# Editing a minibinder for a bacterial DUF4442 protein

The target is a DUF4442 domain-containing protein from bacteria.

Target sequence: MAKNTLNRVISVLDYLPGALAARAKTLIFTSQVRFAGTAGLRFAELTTARAVVDLRNRKKVQNHIGGVHAAATALLAETASGAVFGMNVRSDALPLLKSMTIEYLQRAQGSLQATATLDEAARAQLAEAPRGDLTVPVRIVDESGQEPVRATLVWAWVPKKKD

Starting binder: MSDFFDFDFDDDDDDDDDDDFFTDEELIRKMFGKVFKFMVAAAIESNGKYLTERQDEKFDRYLKKFRRLATMLRAQQ

Predicted starting complex, target first:
């Protein structure tokens, strides 16, 4: 099975010098997921194993007390988990977010960084099964080093329709 | 019909043999021209469609060209 186009593009961007590679990955991803671009999300890393995504605490994503808005935090979790998931989806399948649960444990301090991972077992399942779902672990850390939220993201993949 | 995302819309845009030395600016401009093709291909697949065989072959050529340009840029740094 050929790799999907997201994987093929992101993989070729790794031939760029590192800082330029990260910027190019952000450009490519946010051109397709425009809401992520509107929020100013930036990829520090995107591979088949991990996505690391930054959300800068800027005015456009702040709540009324200057912290990152709860909805922007949710977008951050979805983007990180969806990106690493999308790197691994079969070329004959379409990724879909099945569920997202977020608990807001404390006020976030400053900007946020999300790390989403897929271990080898999860990646093997994605490559083998024609459809399914799985939980993508996401960790979100603020500038204090604390985890202000607990997020659970379940992604599904379903066969594409053939035209 | 739905030709806006037809990957064959450019037929002859570049010379493309990359045995020449380029400045960093020239390399970046050439690479930027390839990025649009990546975005079009990704949009087709994210809409649940397949690339045609011709589209996929052309896309693969753009990927290879980009890889060569990126490697040249890295070597010049």
């Amino acid at each position: 099975m050929a790799k999907n186009t997201l994987n093929r593009v992101i993989s070729v961007l790794d031939y760029l010098p590192g800082a330029l590679a990260a910027r190019a990955k952000t450009l490519i991803f946010t051109s397709q997921v425009r809401f992520a671009g509107t929020a100013g999300l930036r990829f520090a890393e995107l591979t088949t194993a991990r996505a690391v995504v930054d959300l800068r605490n800027r005015k456009k994503v702040q709540n009324h007390i200057g912290g990152v808005h709860a909805a922007a935090t949710a977008l951050l979790a979805e983007t990180a988990s969806g990106a690493v998931f999308g790197m691994n989806v079969r070329s004959d399948a379409l990724p879909l977010l099945k569920s997202m649960t977020i608990e807001y444990l404390q006020r976030a301090q400053g900007s946020l960084q999300a790390t989403a991972t897929l271990d080898e077992a999860a990646r093997a399942q994605l490559a083998e099964a024609p459809r399914g779902d799985l939980t993508v672990p996401v960790r979100i850390v603020d500038e204090s080093g604390q985890e202000p939220v607990r997020a659970t993201l379940v992604w599904a993949w379903v066969p594409k329709k053939k035209d | 019909m739905s030709d806006f995302f037809d990957f064959d819309f450019d037929d002859d845009d570049d010379d493309d043999d990359d045995d020449d030395f380029f400045t960093d600016e020239e390399l970046i401009r050439k690479m930027f021209g390839k990025v649009f093709k990546f975005m079009v291909a990704a949009a087709i697949e994210s809409n649940g469609k397949y690339l045609t065989e011709r589209q996929d072959e052309k896309f693969d050529r753009y990927l290879k060209k980009f890889r060569r340009l990126a490697t040249m840029l890295r070597a010049q740094q």

All structures and effects on binding described here are computed, not measured.

## Trial 1

I'm tempted to drop M39S from the panel. Would that mean missing a better binder?

Prediction: No, binding declines sharply from the starting design, our first parent sequence. M39, in the binder's second helix, packs against target S31 and makes a backbone hydrogen bond to target Q32. The variant cannot be docked reliably, perhaps because serine leaves the methionine's space unfilled.

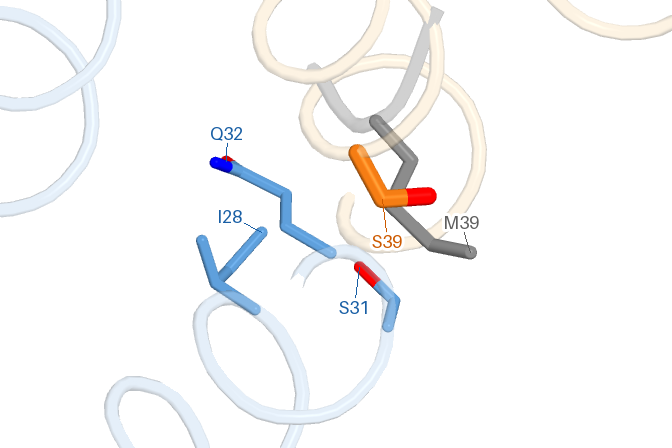
M39S near target I28, S31 and Q32, with the old side chain gray, the new one orange and target residues blue. Only one of the repeated predictions is pictured each time, with dashes for its possible hydrogen bonds; the discussion ignores those that don't recur across predictions.

## Trial 2

What's M39Y likely to do to binding?

Prediction: Greatly diminish it, again without a dependable complex. Since both a smaller and a bulkier replacement fare badly, this site may need methionine's flexible, nonpolar shape.

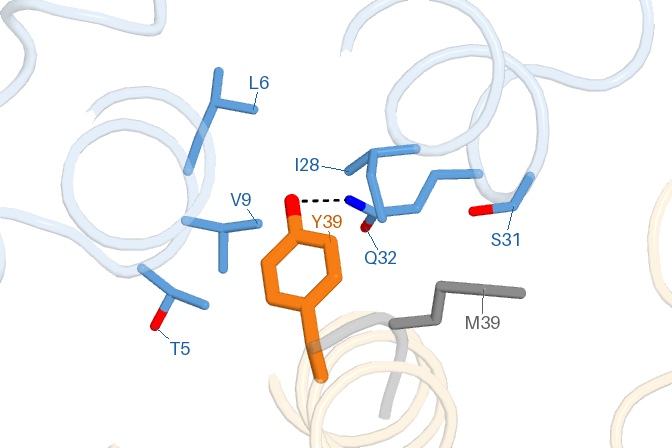
M39Y with target V9, I28, S31 and Q32.

## Trial 3

Is the R67K variant expected to lose affinity?

Prediction: Yes. Lysine keeps the charge and, like arginine, lies against target Y15 from the binder's third helix. However, binder M39 and A43 lose their backbone hydrogen bonds to target Q32, suggesting a subtle change in seating.

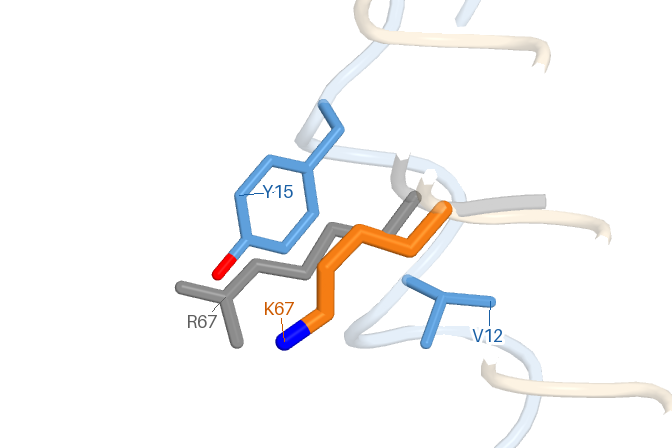
R67K with target V12 and Y15.

## Trial 4

Is this binder improved by M39I+L63G+T71Y+L73I?

Prediction: It appears not; binding worsens greatly and placement is uncertain. Besides replacing M39, the edits alter third-helix residues that meet target R8 and V12 (L63), graze Y15 (T71) and touch P17 (L73). Glycine removes packing and can loosen a helix, but no edit can be singled out.

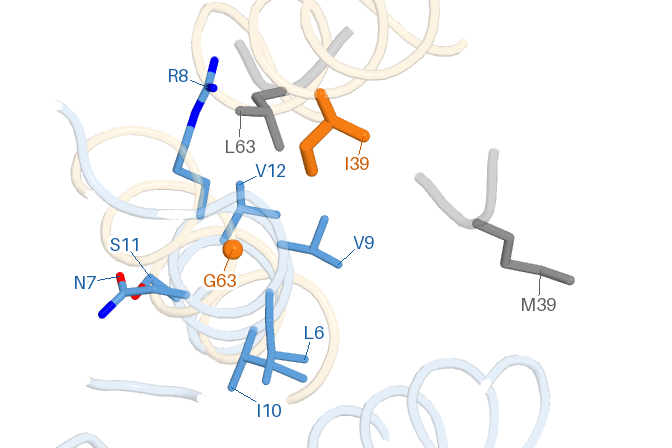
M39I and L63G laid onto the parent's pose, near target R8, V9 and V12.

## Trial 5

Should D56N make this a better binder?

Prediction: No, a far worse one, with no trustworthy pose. D56, in the third helix, forms a salt bridge with target R8. Asparagine is similar in size but neutral, so the negative charge probably matters.

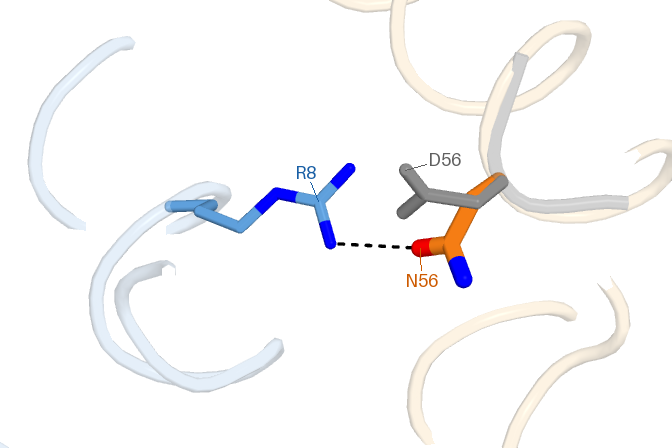
D56N with target R8.

## Trial 6

Would M31E+A42T+E45I+D60A be expected to bind less well than the parent sequence?

Prediction: Yes, less well. In the second helix, E31 gives up methionine's packing on target L16, and T42 only grazes target T5, whereas alanine met Q32. I45 loses glutamate's hydrogen bonds to target T5 and salt bridge to K160. Position 60 still just brushes target R8. Binder F36 gains packing on target L27 and I28, apparently too little to compensate.

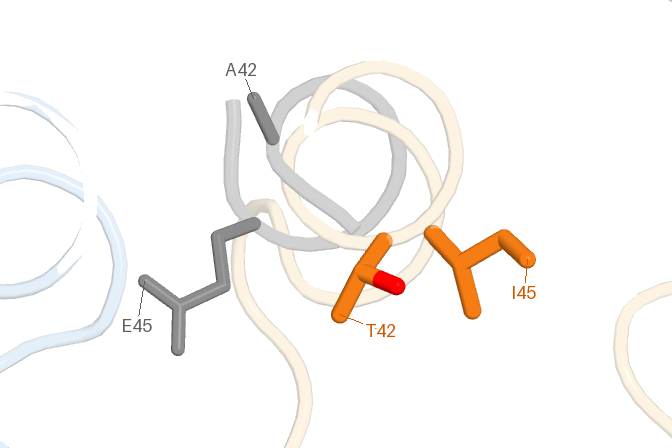
E45I and A42T, with the old binder laid onto the new pose and no target residue close enough to draw.

## Trial 7

Would skipping A41S+D56E+A70G+L73F mean missing a better binder?

Prediction: No, binding falls steeply and no reliable complex emerges. A41 only skims target T5, but the other edits lengthen the acid paired with target R8, remove alanine's packing on Y15 and L16, and add bulk beside P17. Any of these could contribute.

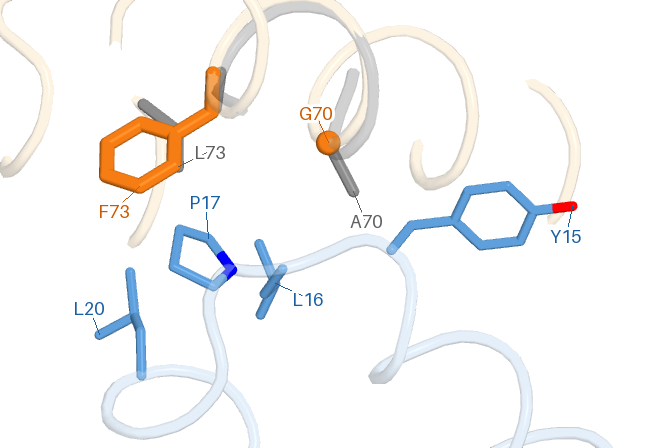
L73F and A70G with target Y15, L16, P17 and L20.

## Trial 8

What's F38L likely to do to binding?

Prediction: Weaken it severely, leaving the pose unresolved. F38, in the second helix, rests on target V9 and V12. Leucine is also hydrophobic, so the ring's size or flat shape seems important.

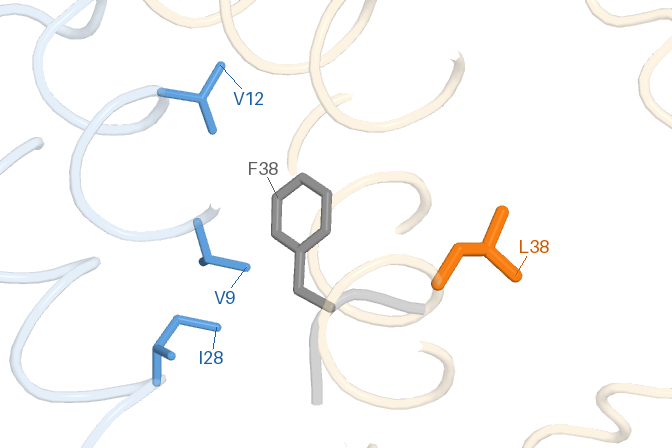
F38L laid onto the parent's pose, with target V9, V12 and I28.

## Trial 9

Is D10N+F38L+L63I+R67K expected to lose affinity?

Prediction: Yes, a great deal, with no convincing pose. F38L and R67K each hurt alone. Changing loop residue D10, which has no steady target contact, and putting isoleucine at the position facing target R8 and V12 brings no rescue.

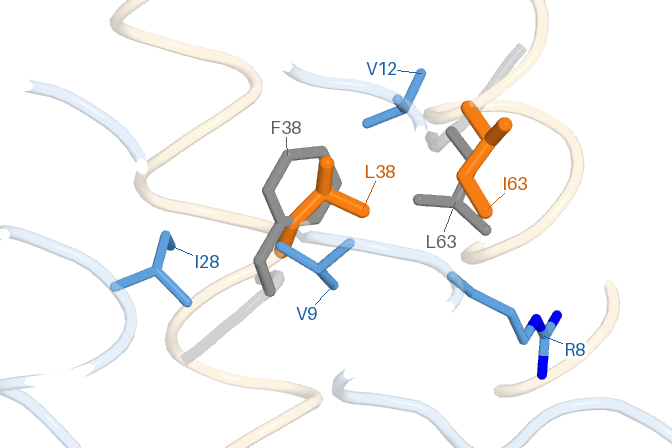
L63I and F38L with target R8, V9, V12 and I28.

## Trial 10

Is this binder improved by F5E+A43S+R67K+L73Y?

Prediction: It appears so, and this becomes the parent sequence. K67 now hydrogen-bonds to target Y15 as well as packing against it. S43 keeps the backbone hydrogen bond to target Q32, Y73 covers target P17 as leucine did, and first-helix position 5 still makes no steady contact. The new bond may help, but R67K alone was unfavorable, so the credit belongs to the combination.

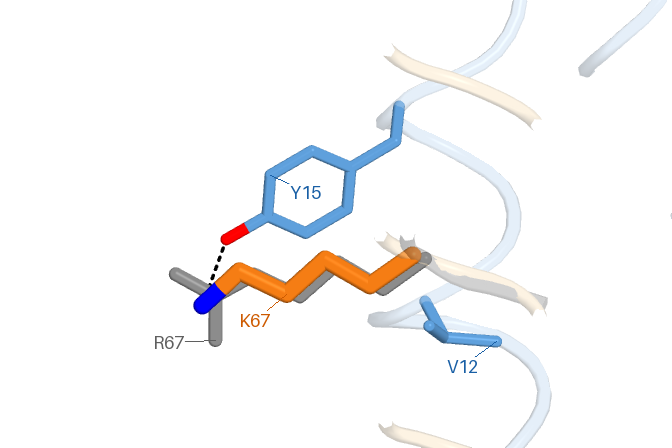
R67K with target V12 and Y15.

## Trial 11

Should F59L make this a better binder?

Prediction: Yes, and the edit is carried forward. In the third helix, phenylalanine touched target T5, R8 and V9; leucine keeps only R8. Elsewhere, binder F32 gains target L20 and A24, and binder F36 gains A24, while binder V35, F38 and M39 shed some packing. The smaller side chain may let the second helix settle more favorably.

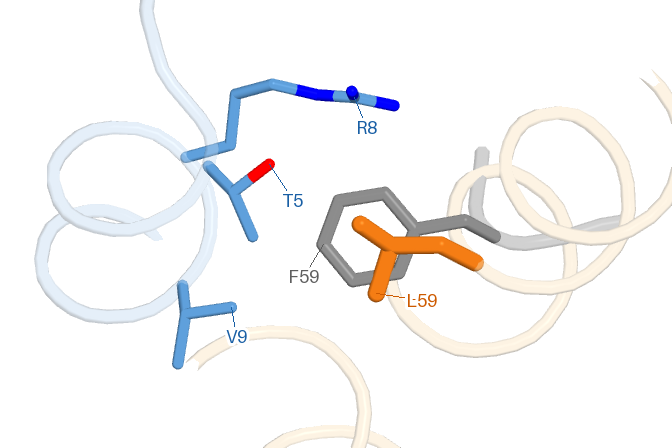
F59L with target T5, R8 and V9.

## Trial 12

Would F66Y be expected to bind less well than the parent sequence?

Prediction: No, about as well, so the parent stays. Either ring packs from the third helix onto target V12, L13 and L16. This hydrophobic patch seems to tolerate the hydroxyl without rewarding it.

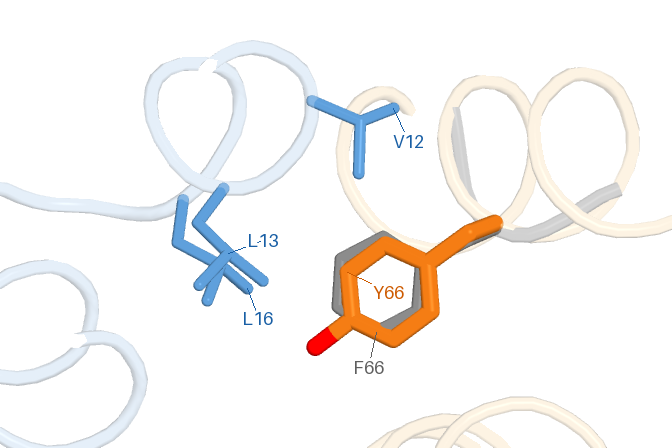
F66Y with target V12, L13 and L16.

## Trial 13

I'm tempted to drop M1S+F36K+K67R+T71I. Would I miss a better binder?

Prediction: No, binding declines. In the second helix, K36 touches target I28 and S31, whereas phenylalanine covered A24, L27 and I28. R67 keeps the hydrogen bond to target Y15 and adds V12, I71 packs on Y15, and position 1 remains uninvolved. Binder M31, F32 and S43 lose packing on target L16, L20 and Q32, respectively. With gains and losses mixed, the cause is unclear.

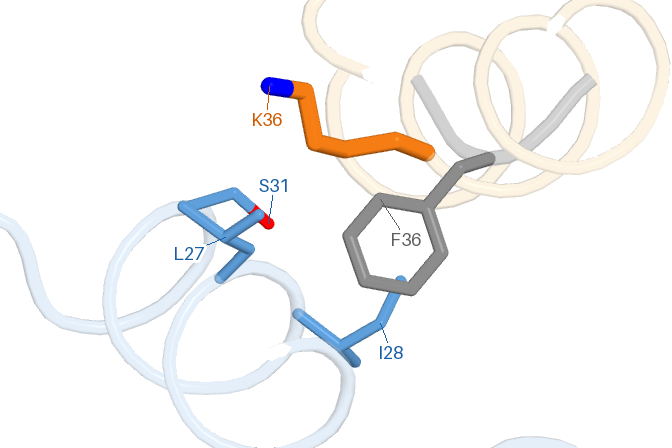
F36K near target L27, I28 and S31, with the old binder laid onto the new pose.

## Trial 14

What's F36V+I44M+Y50F+L63F likely to do to binding?

Prediction: Diminish it greatly, leaving no credible pose. Every edited residue touches the target: F36 at A24, L27 and I28; I44 at Q32; Y50 at D92, K160 and K162; and L63 at R8, V9 and V12. Losing the loop tyrosine's hydroxyl among charged neighbors or crowding position 63 could each be costly.

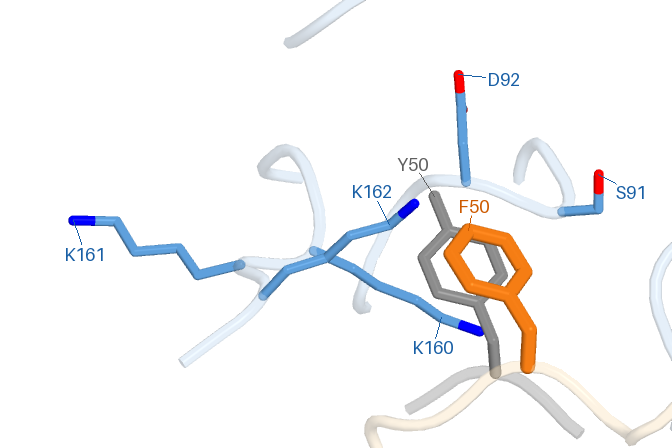
Y50F with target D92, K160 and K162.

## Trial 15

Is the L63W variant expected to lose affinity?

Prediction: Yes, substantially. Leucine fits against target R8, V9 and V12, but tryptophan retains only V12, and binder K67 loses its hydrogen bond to target Y15. The large ring probably keeps the third helix from seating closely.

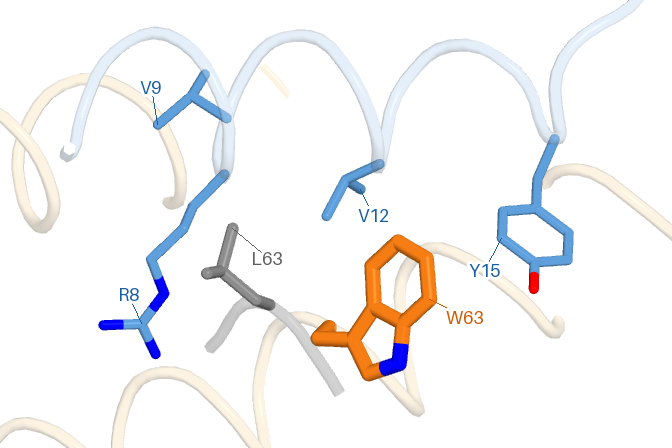
L63W with target R8, V9, V12 and Y15.

## Trial 16

Is this binder improved by M1D+F36R+K65R+Y73L?

Prediction: It appears not; binding worsens. R36 abandons the nonpolar patch at target A24, L27 and I28, and binder F32 leaves L20 and A24, though binder V35 and F38 gain packing. L73 still meets target P17, while positions 1 and 65 have no steady contact before or after. The responsible edit is not isolated.

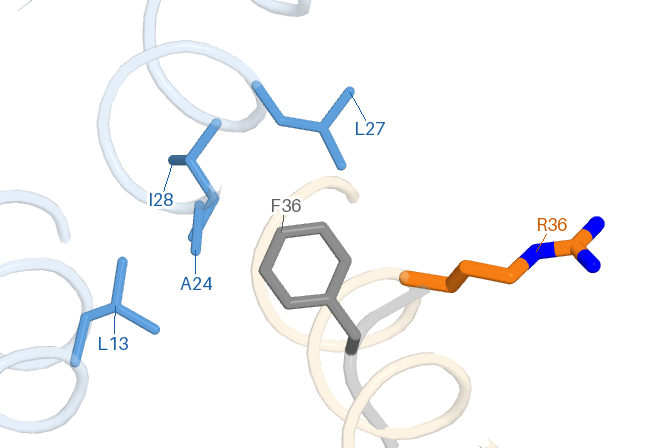
F36R with target L13, A24, L27 and I28.

## Trial 17

Should F36K make this a better binder?

Prediction: No, it's about the same, and the parent stays. Lysine loses the ring's contacts, but binder V35 picks up target I28 and binder F38 picks up V9 and V12, perhaps compensating. These shifts mirror trial 16, so losing the ring is unlikely to explain that decline, or trial 13's, by itself.

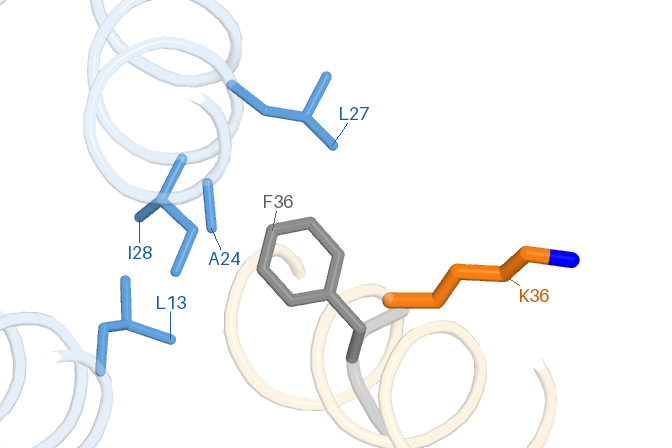
F36K with target L13, A24, L27 and I28.

## Trial 18

Would Y50K+L51I+L59M+F66L be expected to bind less well than the parent sequence?

Prediction: Yes, far less well, and the pose shifts. In the loop, K50 only grazes target K160, and I51 loses a faint touch on target T5. M59 merely skims target T5, R8 and V9, while L66 keeps V12 but loses L13 and L16. Reduced aromatic packing and a positive charge near target lysines are plausible, unseparated causes.

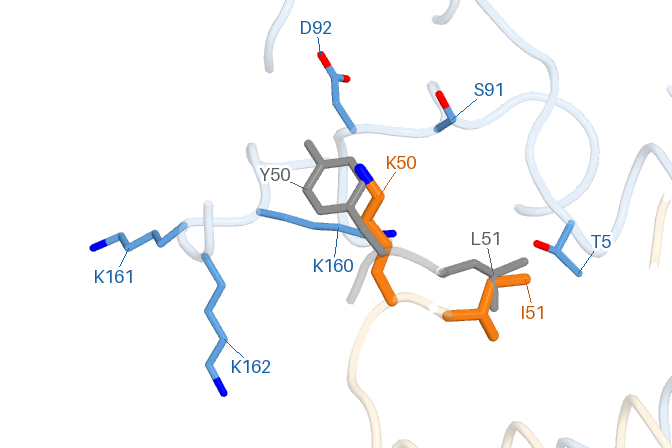
Y50K and L51I with target T5, D92, K160 and K162.

## Trial 19

Would leaving out K49Y mean missing a better binder?

Prediction: No, binding declines. Loop residue K49 makes a backbone hydrogen bond to target K160, which tyrosine hardly reaches. Binder F32 also loses target L20 and A24, and binder F36 loses A24, suggesting that this loop helps position the second helix.

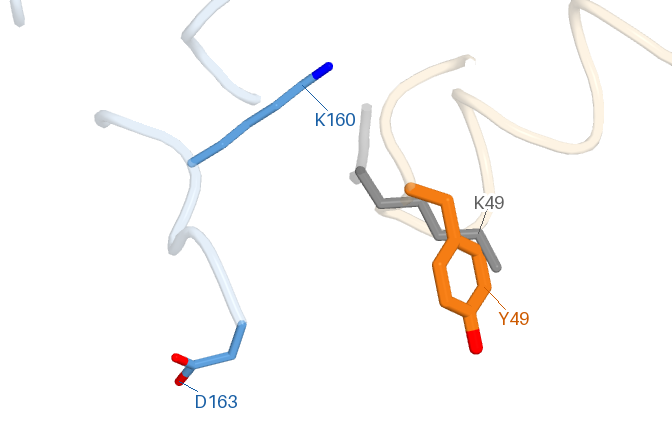
K49Y with target K160 and D163.

## What this target wants from a binder

The best design, from trial 11, carries F5E+A43S+F59L+R67K+L73Y. It has a confidently modelled interface and is predicted to bind far better than the start.

Final binder: MSDFEDFDFDDDDDDDDDDDFFTDEELIRKMFGKVFKFMVAASIESNGKYLTERQDEKLDRYLKKFKRLATMYRAQQ

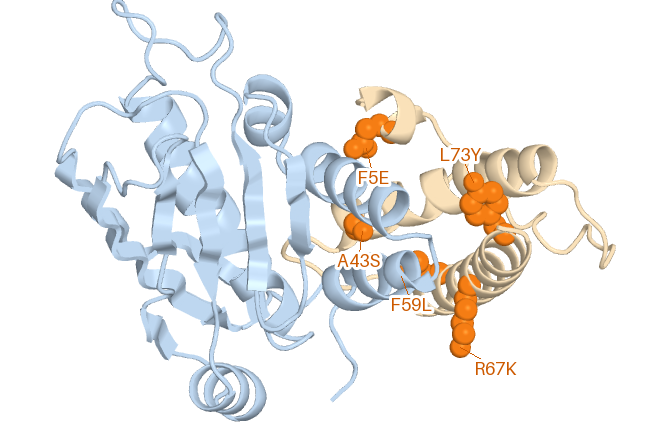
The final complex, with the target pale blue, the binder pale orange and side chains differing from the start as orange spheres.

The predictions favor well-fitted nonpolar side chains along the target's helices: leucine at binder positions 59 and 63 by target R8, V9 and V12, and phenylalanine or tyrosine at 66 over V12, L13 and L16. Binder M31, F32 and F36 extend this packing, although 36 tolerates lysine. M39 and F38 are worth keeping, based on edits to the starting design, even though F38 is not among the final contacts.

Around that packing, the predictions favor polar anchors. Binder D56 pairs with target R8, joined by D60. K49 and Y50 hold the target loop around K160, while S43, I44 and N47 meet target Q32. K67 hydrogen-bonds to target Y15, though lysine is favored only alongside its companion edits. Binder A70, Y73 and R74 complete the interface along target D14 to P17.

The changes to avoid, by these predictions, are neutralizing D56, shrinking F38, putting serine or tyrosine at 39, tryptophan at 63 or tyrosine at 49. Fit appears to matter more than bulk.